Computational mutagenesis of a minibinder against N-acetylneuraminate anomerase NanQ

Target, N-acetylneuraminate anomerase NanQ: MMMGEVQSLPSAGLHPALQDALTLALAARPQEKAPGRYELQGDNIFMNVMTFNTQSPVEKKAELHEQYIDIQLLLNGEERILFGMAGTARQCEEFHHEDDYQLCSTIDNEQAIILKPGMFAVFMPGEPHKPGCVVGEPGEIKKVVVKVKADLMA

Starting binder: QRRRIRRELRRFHRRMLERMKKNGYSPKALAALDRQYRAAMRAVPSDPRRSPDAFFASFLRSLLRLFFGDSV

Predicted complex (target, then binder):
């Protein structure tokens, strides 16, 4: 897991494929886009633009992926994301290969981050995360999740 | 050092421009990329840092600030 801010990017070791993906996503003007899926480079890089209200963490399950890296960028509102290291997800359901996700009930040694607009988090394959959580009270957020095929890192 | 910086900027610019054209990005987005690229190329001789990585990081930061400001 890595955390950053687009206006203070880059110091420390964001891989070129992730730099490219973030550049393509921001250049597509995601704040002006309706919620939905947008291809940035075929199936190798795409983004999901989302608008929804945050929920209590107890109402949500953790998720993880195997084929794609997540760049979760907040555009508006405030978002808490709960997460853990790879291998810390517990009580996991079956893996959904066609959509590249698995839901799990708990995360061992669970950590939390808070995103403000322009901040992002990167979750590698196998790192469980529970996004869309309240910071205080439920509120509307707009975010984009940029999906980067993991083999672009090789 | 300065030749390496210019080479990295050209490679990034070409790669991004090609992808953005193929995927129908707006003329405004293409022009913004070109302006930031040209400004970065003009700054290479005068940048006291001289590290290719530090200079590219500064260029990328400026580009993303521009795109993010336009997005929000």
């Amino acid at each position: 897991m890595m955390m950053g801010e687009v206006q203070s990017l880059p110091s420390a070791g964001l891989h070129p494929a992730l730099q490219d993906a973030l550049t393509l996503a921001l250049a597509a003007r995601p704040q002006e886009k309706a919620p939905g899926r947008y291809e940035l480079q075929g199936d190798n890089i795409f983004m999901n633009v989302m608008t929804f209200n945050t929920q209590s963490p107890v109402e949500k399950k953790a998720e993880l992926h195997e084929q794609y890296i997540d760049i979760q960028l907040l555009l508006n509102g405030e978002e808490r994301i709960l997460f853990g290291m790879a291998g810390t997800a517990r009580q996991c359901e079956e893996f959904h290969h066609e959509d590249d996700y698995q839901l799990c009930s708990t995360i061992d040694n669970e950590q939390a981050i808070i995103l403000k607009p322009g901040m992002f988090a990167v979750f590698m394959p196998g790192e469980p995360h529970k996004p869309g959580c309240v910071v205080g009270e439920p509120g509307e957020i707009k975010k984009v999740v940029v999906k980067v095929k993991a083999d672009l890192m090789a | 050092q300065r030749r390496r910086i210019r080479r990295e900027l050209r490679r990034f610019h070409r790669r991004m421009l090609e992808r953005m054209k193929k995927n129908g990005y707006s003329p405004k987005a293409l022009a913004a990329l070109d302006r930031q690229y040209r400004a970065a190329m003009r700054a290479v001789p005068s940048d006291p840092r001289r590290s290719p990585d530090a200079f590219f990081a500064s260029f990328l930061r400026s580009l993303l600030r521009l795109f993010f400001g336009d997005s929000v």

All structures and binding effects described here are computed rather than measured.

Trial 1 introduces Y25A and K28A, after which the complex shows severely impaired predicted binding. Binder Tyr25, in the loop after helix 1, had hydrogen-bonded to the backbone of target Leu24 and packed against Leu24, Ala27 and Ala28. Binder Lys28, in helix 2, lay near the like charge of target Arg29. The variant has no reliable pose. Losing the ring probably outweighs any relief of repulsion, although the mutations are not separated.

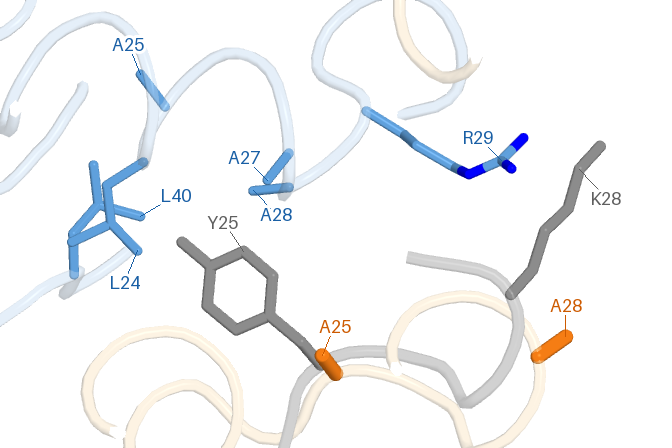
Y25A and K28A near target Leu24, Ala27, Ala28 and Arg29, with old side chains gray, new ones orange and target residues blue. Throughout, dashed lines are the polar contacts of just the one model drawn; the text counts only contacts that most of the models share.

Trial 2 combines S26M and L64D, which relative to the current lead seem to strongly disfavor modelled complex formation. Binder Ser26, a loop residue, had no consistent target contact, whereas Leu64 in helix 3 sat among target Leu9, Leu22, Thr23 and Leu26. No dependable pose emerges. Burying a carboxylate in this leucine-rich patch is the likelier cause.

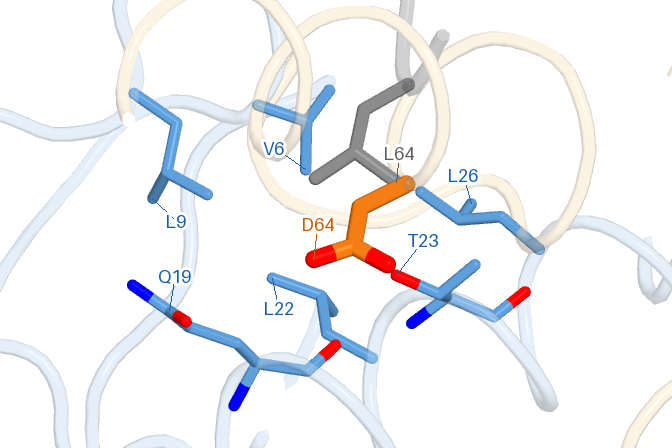
L64D, laid onto the earlier pose, with target Leu9, Leu22, Thr23 and Leu26.

In trial 3, the model says R15K with L60F greatly weakens the interface. In binder helix 1, Lys15 keeps the arginine's salt bridge to target Asp20 but not its packing. In helix 3, Phe60 touches target Gln19 but loses Leu9, as does binder Leu64. The rigid ring may fit poorly here, though neither mutation is tested alone.

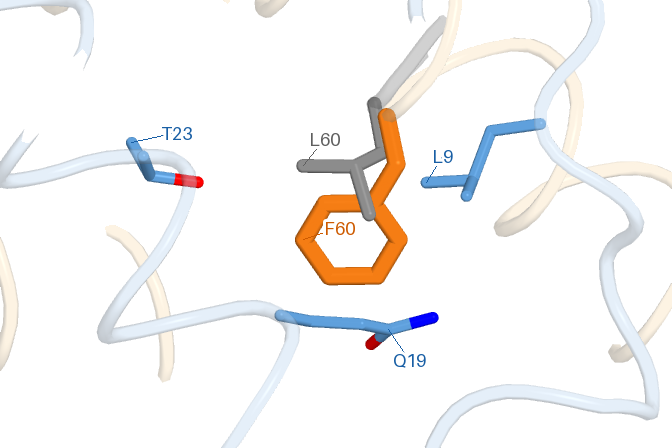
L60F with target Leu9, Gln19 and Thr23.

Following F68V in trial 4, predicted binding is impaired. Binder Phe68, in helix 3, spanned target Val6, Leu26 and Gly118, while valine reaches only Leu26. Binder Val72 picks up Gly118, but Leu60 loses target Leu9. A short side chain apparently underfills this largely nonpolar site.

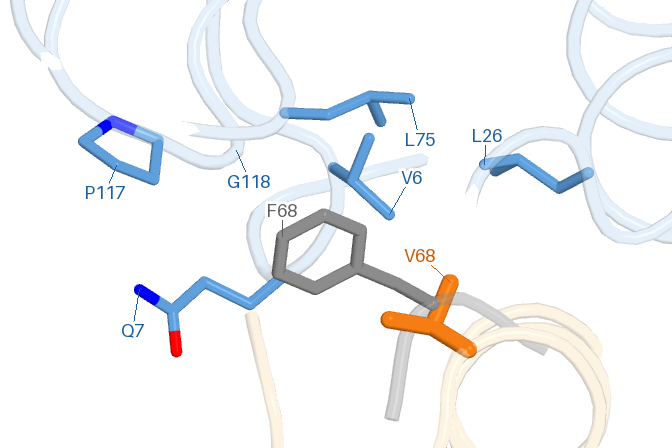
F68V with target Val6, Leu26 and Gly118.

In trial 5, Y25I with R61L is predicted to strongly disfavor complex formation. Binder Arg61, in helix 3, had rested against target Gln7 and Ser8, and the isoleucine side chain cannot reproduce the hydrogen bond of binder Tyr25. The model settles on no convincing pose, and either change could be responsible.

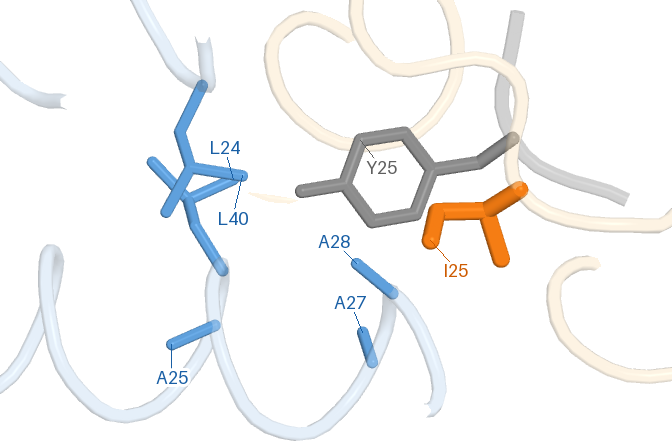
Y25I, laid onto the earlier pose, with target Leu24, Ala27 and Ala28.

Trial 6 pairs M16I and R19L in helix 1, and the modelled interface weakens sharply. Binder Met16 had packed against target Asp20, Thr23 and Leu24; isoleucine only grazes the latter two. Binder Leu19 contacts target Leu24 and Leu40 but gives up the arginine's salt bridge to Asp20 and hydrogen bond to Gln41. The binder shifts, breaking the hydrogen bonds from its Asn23 and Tyr25 to the backbones of target Leu40 and Leu24. These polar links may help hold the helix in place.

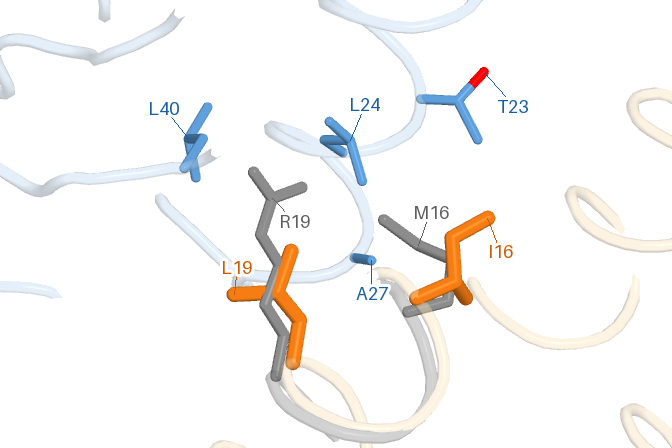
R19L and M16I with target Thr23, Leu24 and Leu40, the old binder laid onto the new pose.

Following R15Y and F68V in trial 7, predicted binding is severely impaired. Tyrosine cannot form the salt bridge from binder Arg15 to target Asp20, and no reliable pose remains. Since F68V alone cost less, the bulky ring at position 15 probably adds to the damage.

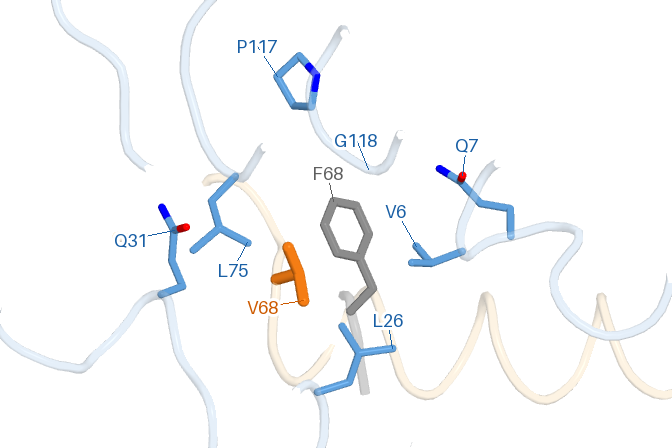
F68V with target Val6, Leu26 and Gly118.

In trial 8, R15D seems to leave modelled complex formation about the same, and the current lead is kept. Binder Asp15 makes no consistent target contact, and binder Leu64 loses target Leu9. Because even charge reversal is tolerated, the salt bridge from position 15 to target Asp20 appears dispensable.

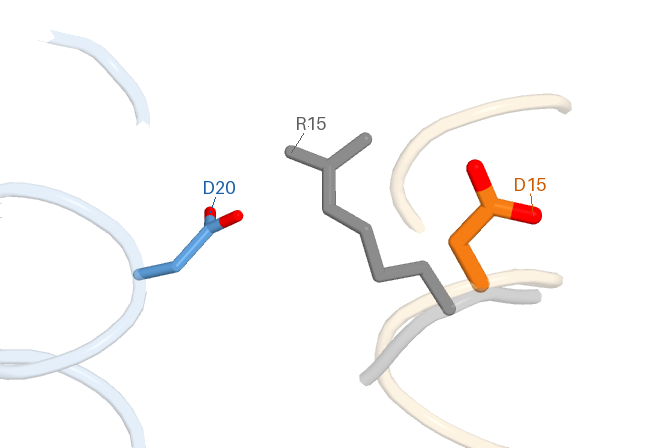
R15D with target Asp20.

In trial 9, the model says F68W strengthens the interface. Binder Trp68 retains target Val6 and Gly118 and adds Gln7, Leu75 and Pro117, while its contact with Leu26 and that of binder Arg61 with Gln7 drop out. The broader indole plausibly fills the site that valine left partly empty. This variant becomes the current lead.

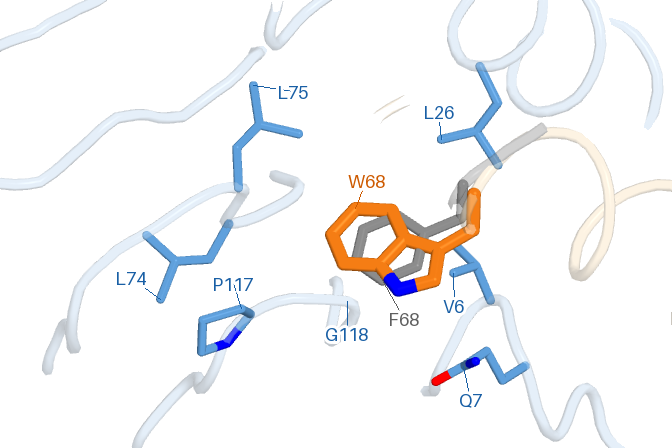
F68W with target Val6, Gln7, Leu75, Pro117 and Gly118.

Following Y25D and S71Q in trial 10, predicted binding falls steeply. Binder Ser71, in helix 3, had only brushed target Leu26 and residues 29–31. No trustworthy pose is found. Aspartate at binder position 25 would replace a ring with a negative charge beside nonpolar residues and a backbone carbonyl, making it the more plausible cause.

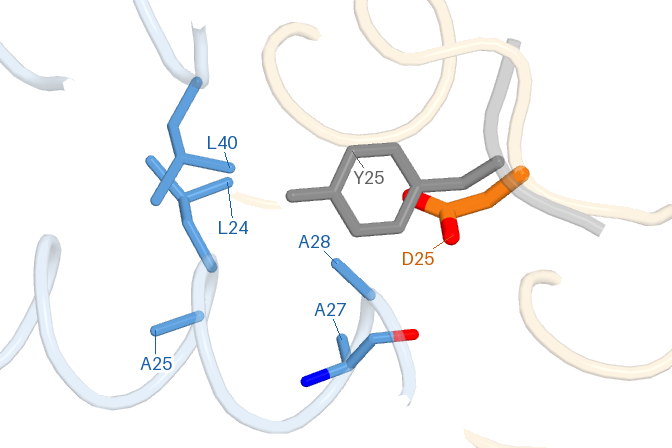
Y25D, laid onto the earlier pose, with target Leu24, Ala27 and Ala28.

In trial 11, R19L alone strongly disfavors the modelled complex relative to the current lead. Binder Leu19 packs against target Leu24 and Ala27 instead of bonding to Asp20 and Gln41. The binder again shifts, and its Asn23 and Tyr25 lose their hydrogen bonds to the target backbone. Leucine may be drawing helix 1 toward the nonpolar surface and out of register.

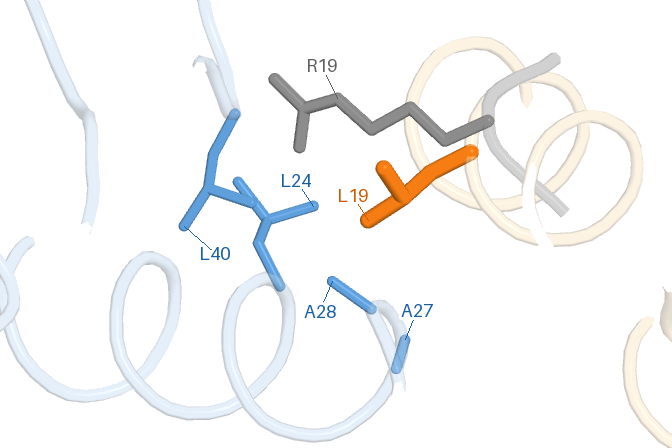
R19L with target Leu24, Ala27 and Ala28, the old binder laid onto the new pose.

In trial 12, the model says Y25H leaves the interface about as strong as before, and the mutation is not carried forward. Binder His25 preserves the hydrogen bond to the backbone of target Leu24 and the packing against Ala27 and Ala28, though not against Leu24. A flat ring bearing a hydrogen-bond donor seems sufficient, something alanine, isoleucine and aspartate all lack.

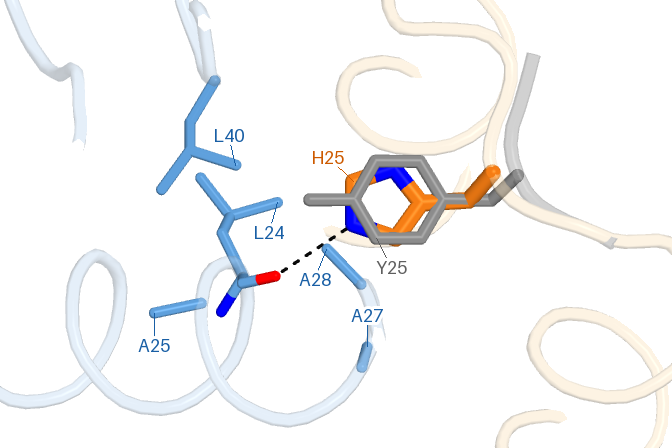
Y25H with target Leu24, Ala27 and Ala28.

Following R19Q and V72Q in trial 13, the complex shows improved predicted binding. Binder Gln19 still packs against target Leu24 and Gln41, without the arginine's salt bridge or hydrogen bond, so neither appears essential. The binder's C-terminal residue 72 has no consistent target contact before or after. The contacts do not explain the gain, and neither mutation can be credited alone. Both enter the current lead.

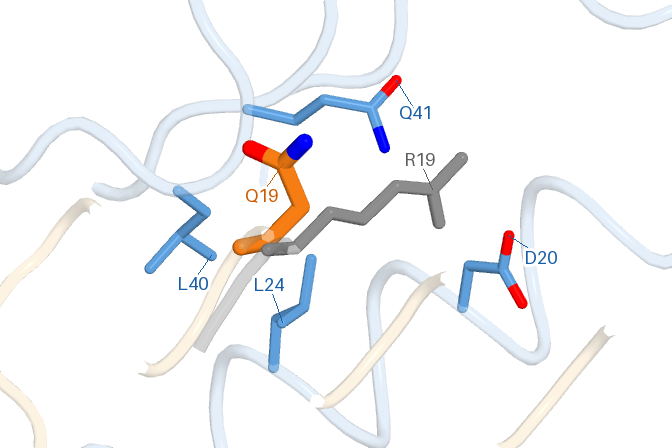
R19Q with target Asp20, Leu24 and Gln41.

In trial 14, Q19L with R61A is expected to strongly disfavor complex formation. Binder Leu19 leaves target Gln41 for Ala27 and Ala28, and binder Asn23 loses its hydrogen bond to target Leu40. Binder Ala61 packs against target Leu9 and Pro10, where arginine had only skimmed the surface. The pattern echoes earlier leucine variants, although R61A may contribute.

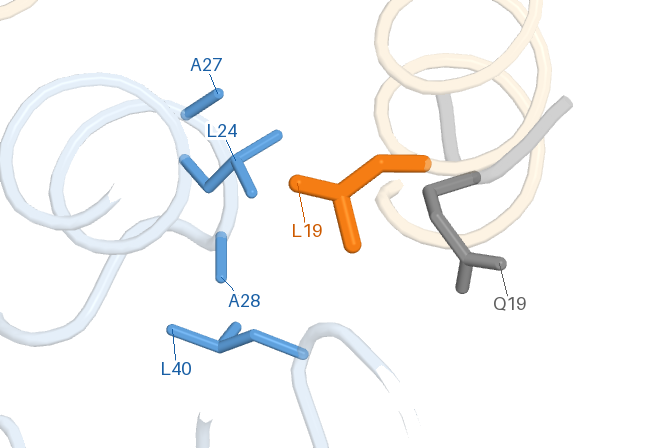
Q19L with target Leu24, Ala27 and Ala28, the old binder laid onto the new pose.

In trial 15, the model says R65I greatly weakens the interface. Binder Arg65, in helix 3, had packed against target Gln7, but isoleucine hardly reaches Val6 or Gln7. The pose shifts, with binder Met16 losing target Asp20 and binder Gln19 losing Leu24 and Gln41. The long, polar arginine may steady the whole binder against this target loop.

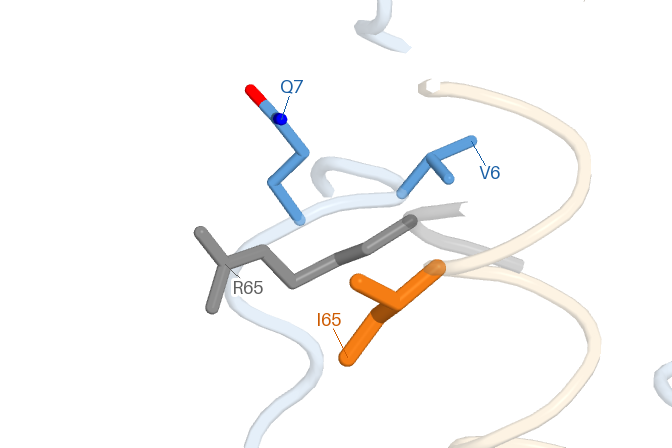
R65I with target Val6 and Gln7.

Following Q19L alone in trial 16, predicted binding is severely impaired. Binder Leu19 touches target Leu24 and Gln41 just as glutamine did. Elsewhere, binder Phe67 gains target Thr23, and Trp68 loses the contact with target Leu26 that it makes in the current lead. These small differences do not account for so large a drop, but leucine fares poorly at this position in every background tried.

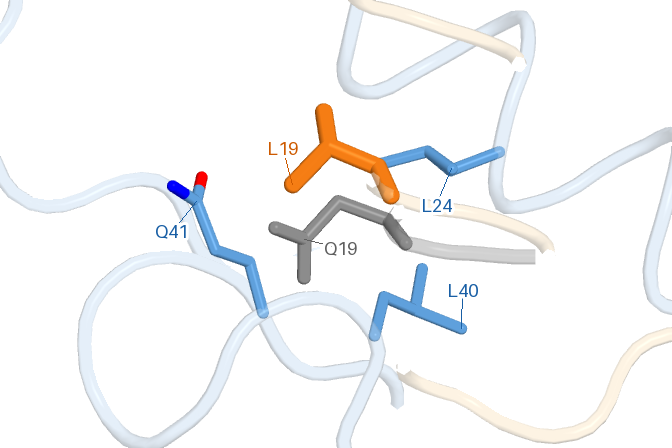
Q19L with target Leu24, Leu40 and Gln41.

In trial 17, F12L with M16I seems to strongly disfavor the modelled complex. Binder Leu12, in helix 1, contacts target Asp20 in place of Thr23, and Ile16 keeps only Thr23 of methionine's three partners. Binder Asn23 finds new hydrogen bonds to target Arg29 and Lys33, but binder Gln19 and Met20 lose their packing. Branched isoleucine may lack the reach of methionine, though its effect is never isolated.

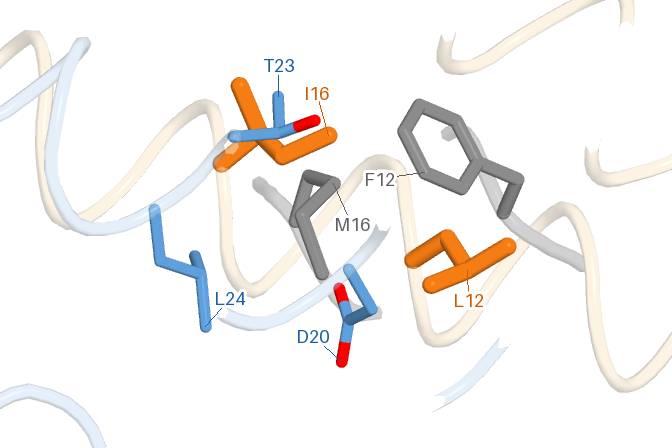
M16I and F12L with target Asp20, Thr23 and Leu24.

The best design overall comes from trial 13 and carries R19Q, F68W and V72Q. Its interface is confidently modelled, and its predicted binding is far better than that of the starting binder.

Final binder: QRRRIRRELRRFHRRMLEQMKKNGYSPKALAALDRQYRAAMRAVPSDPRRSPDAFFASFLRSLLRLFWGDSQ

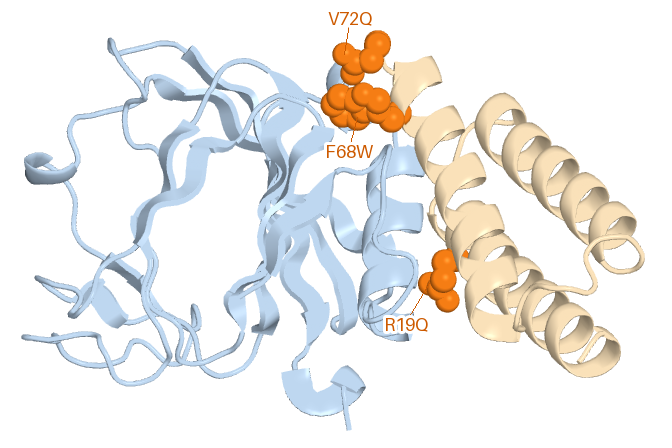
The final complex, with the target pale blue, the binder pale orange and side chains that differ from the start as orange spheres.

The predictions favor a binder that covers the target's helical surface from Asp20 to Ala28 and the neighboring patch around Val6, Leu75 and Pro117. The clearest preference is a large aromatic at binder position 68, where tryptophan outperforms phenylalanine and valine falls short. Position 25 favors a hydrogen-bonding ring, tyrosine or histidine, directed at the backbone of target Leu24. Position 19 favors a polar side chain, glutamine or arginine, beside target Gln41, and position 65 favors arginine over isoleucine at target Gln7. Paired mutations suggest, less firmly, keeping binder Phe12, Met16, Leu60 and Leu64 for packing, while position 15 need not be positively charged. The predictions argue against leucine at 19, shorter branched residues at 65 and 68, and probably negative charges at 25 and 64. They also caution against shifts that break the hydrogen bonds from binder Asn23 and Tyr25 to the target backbone.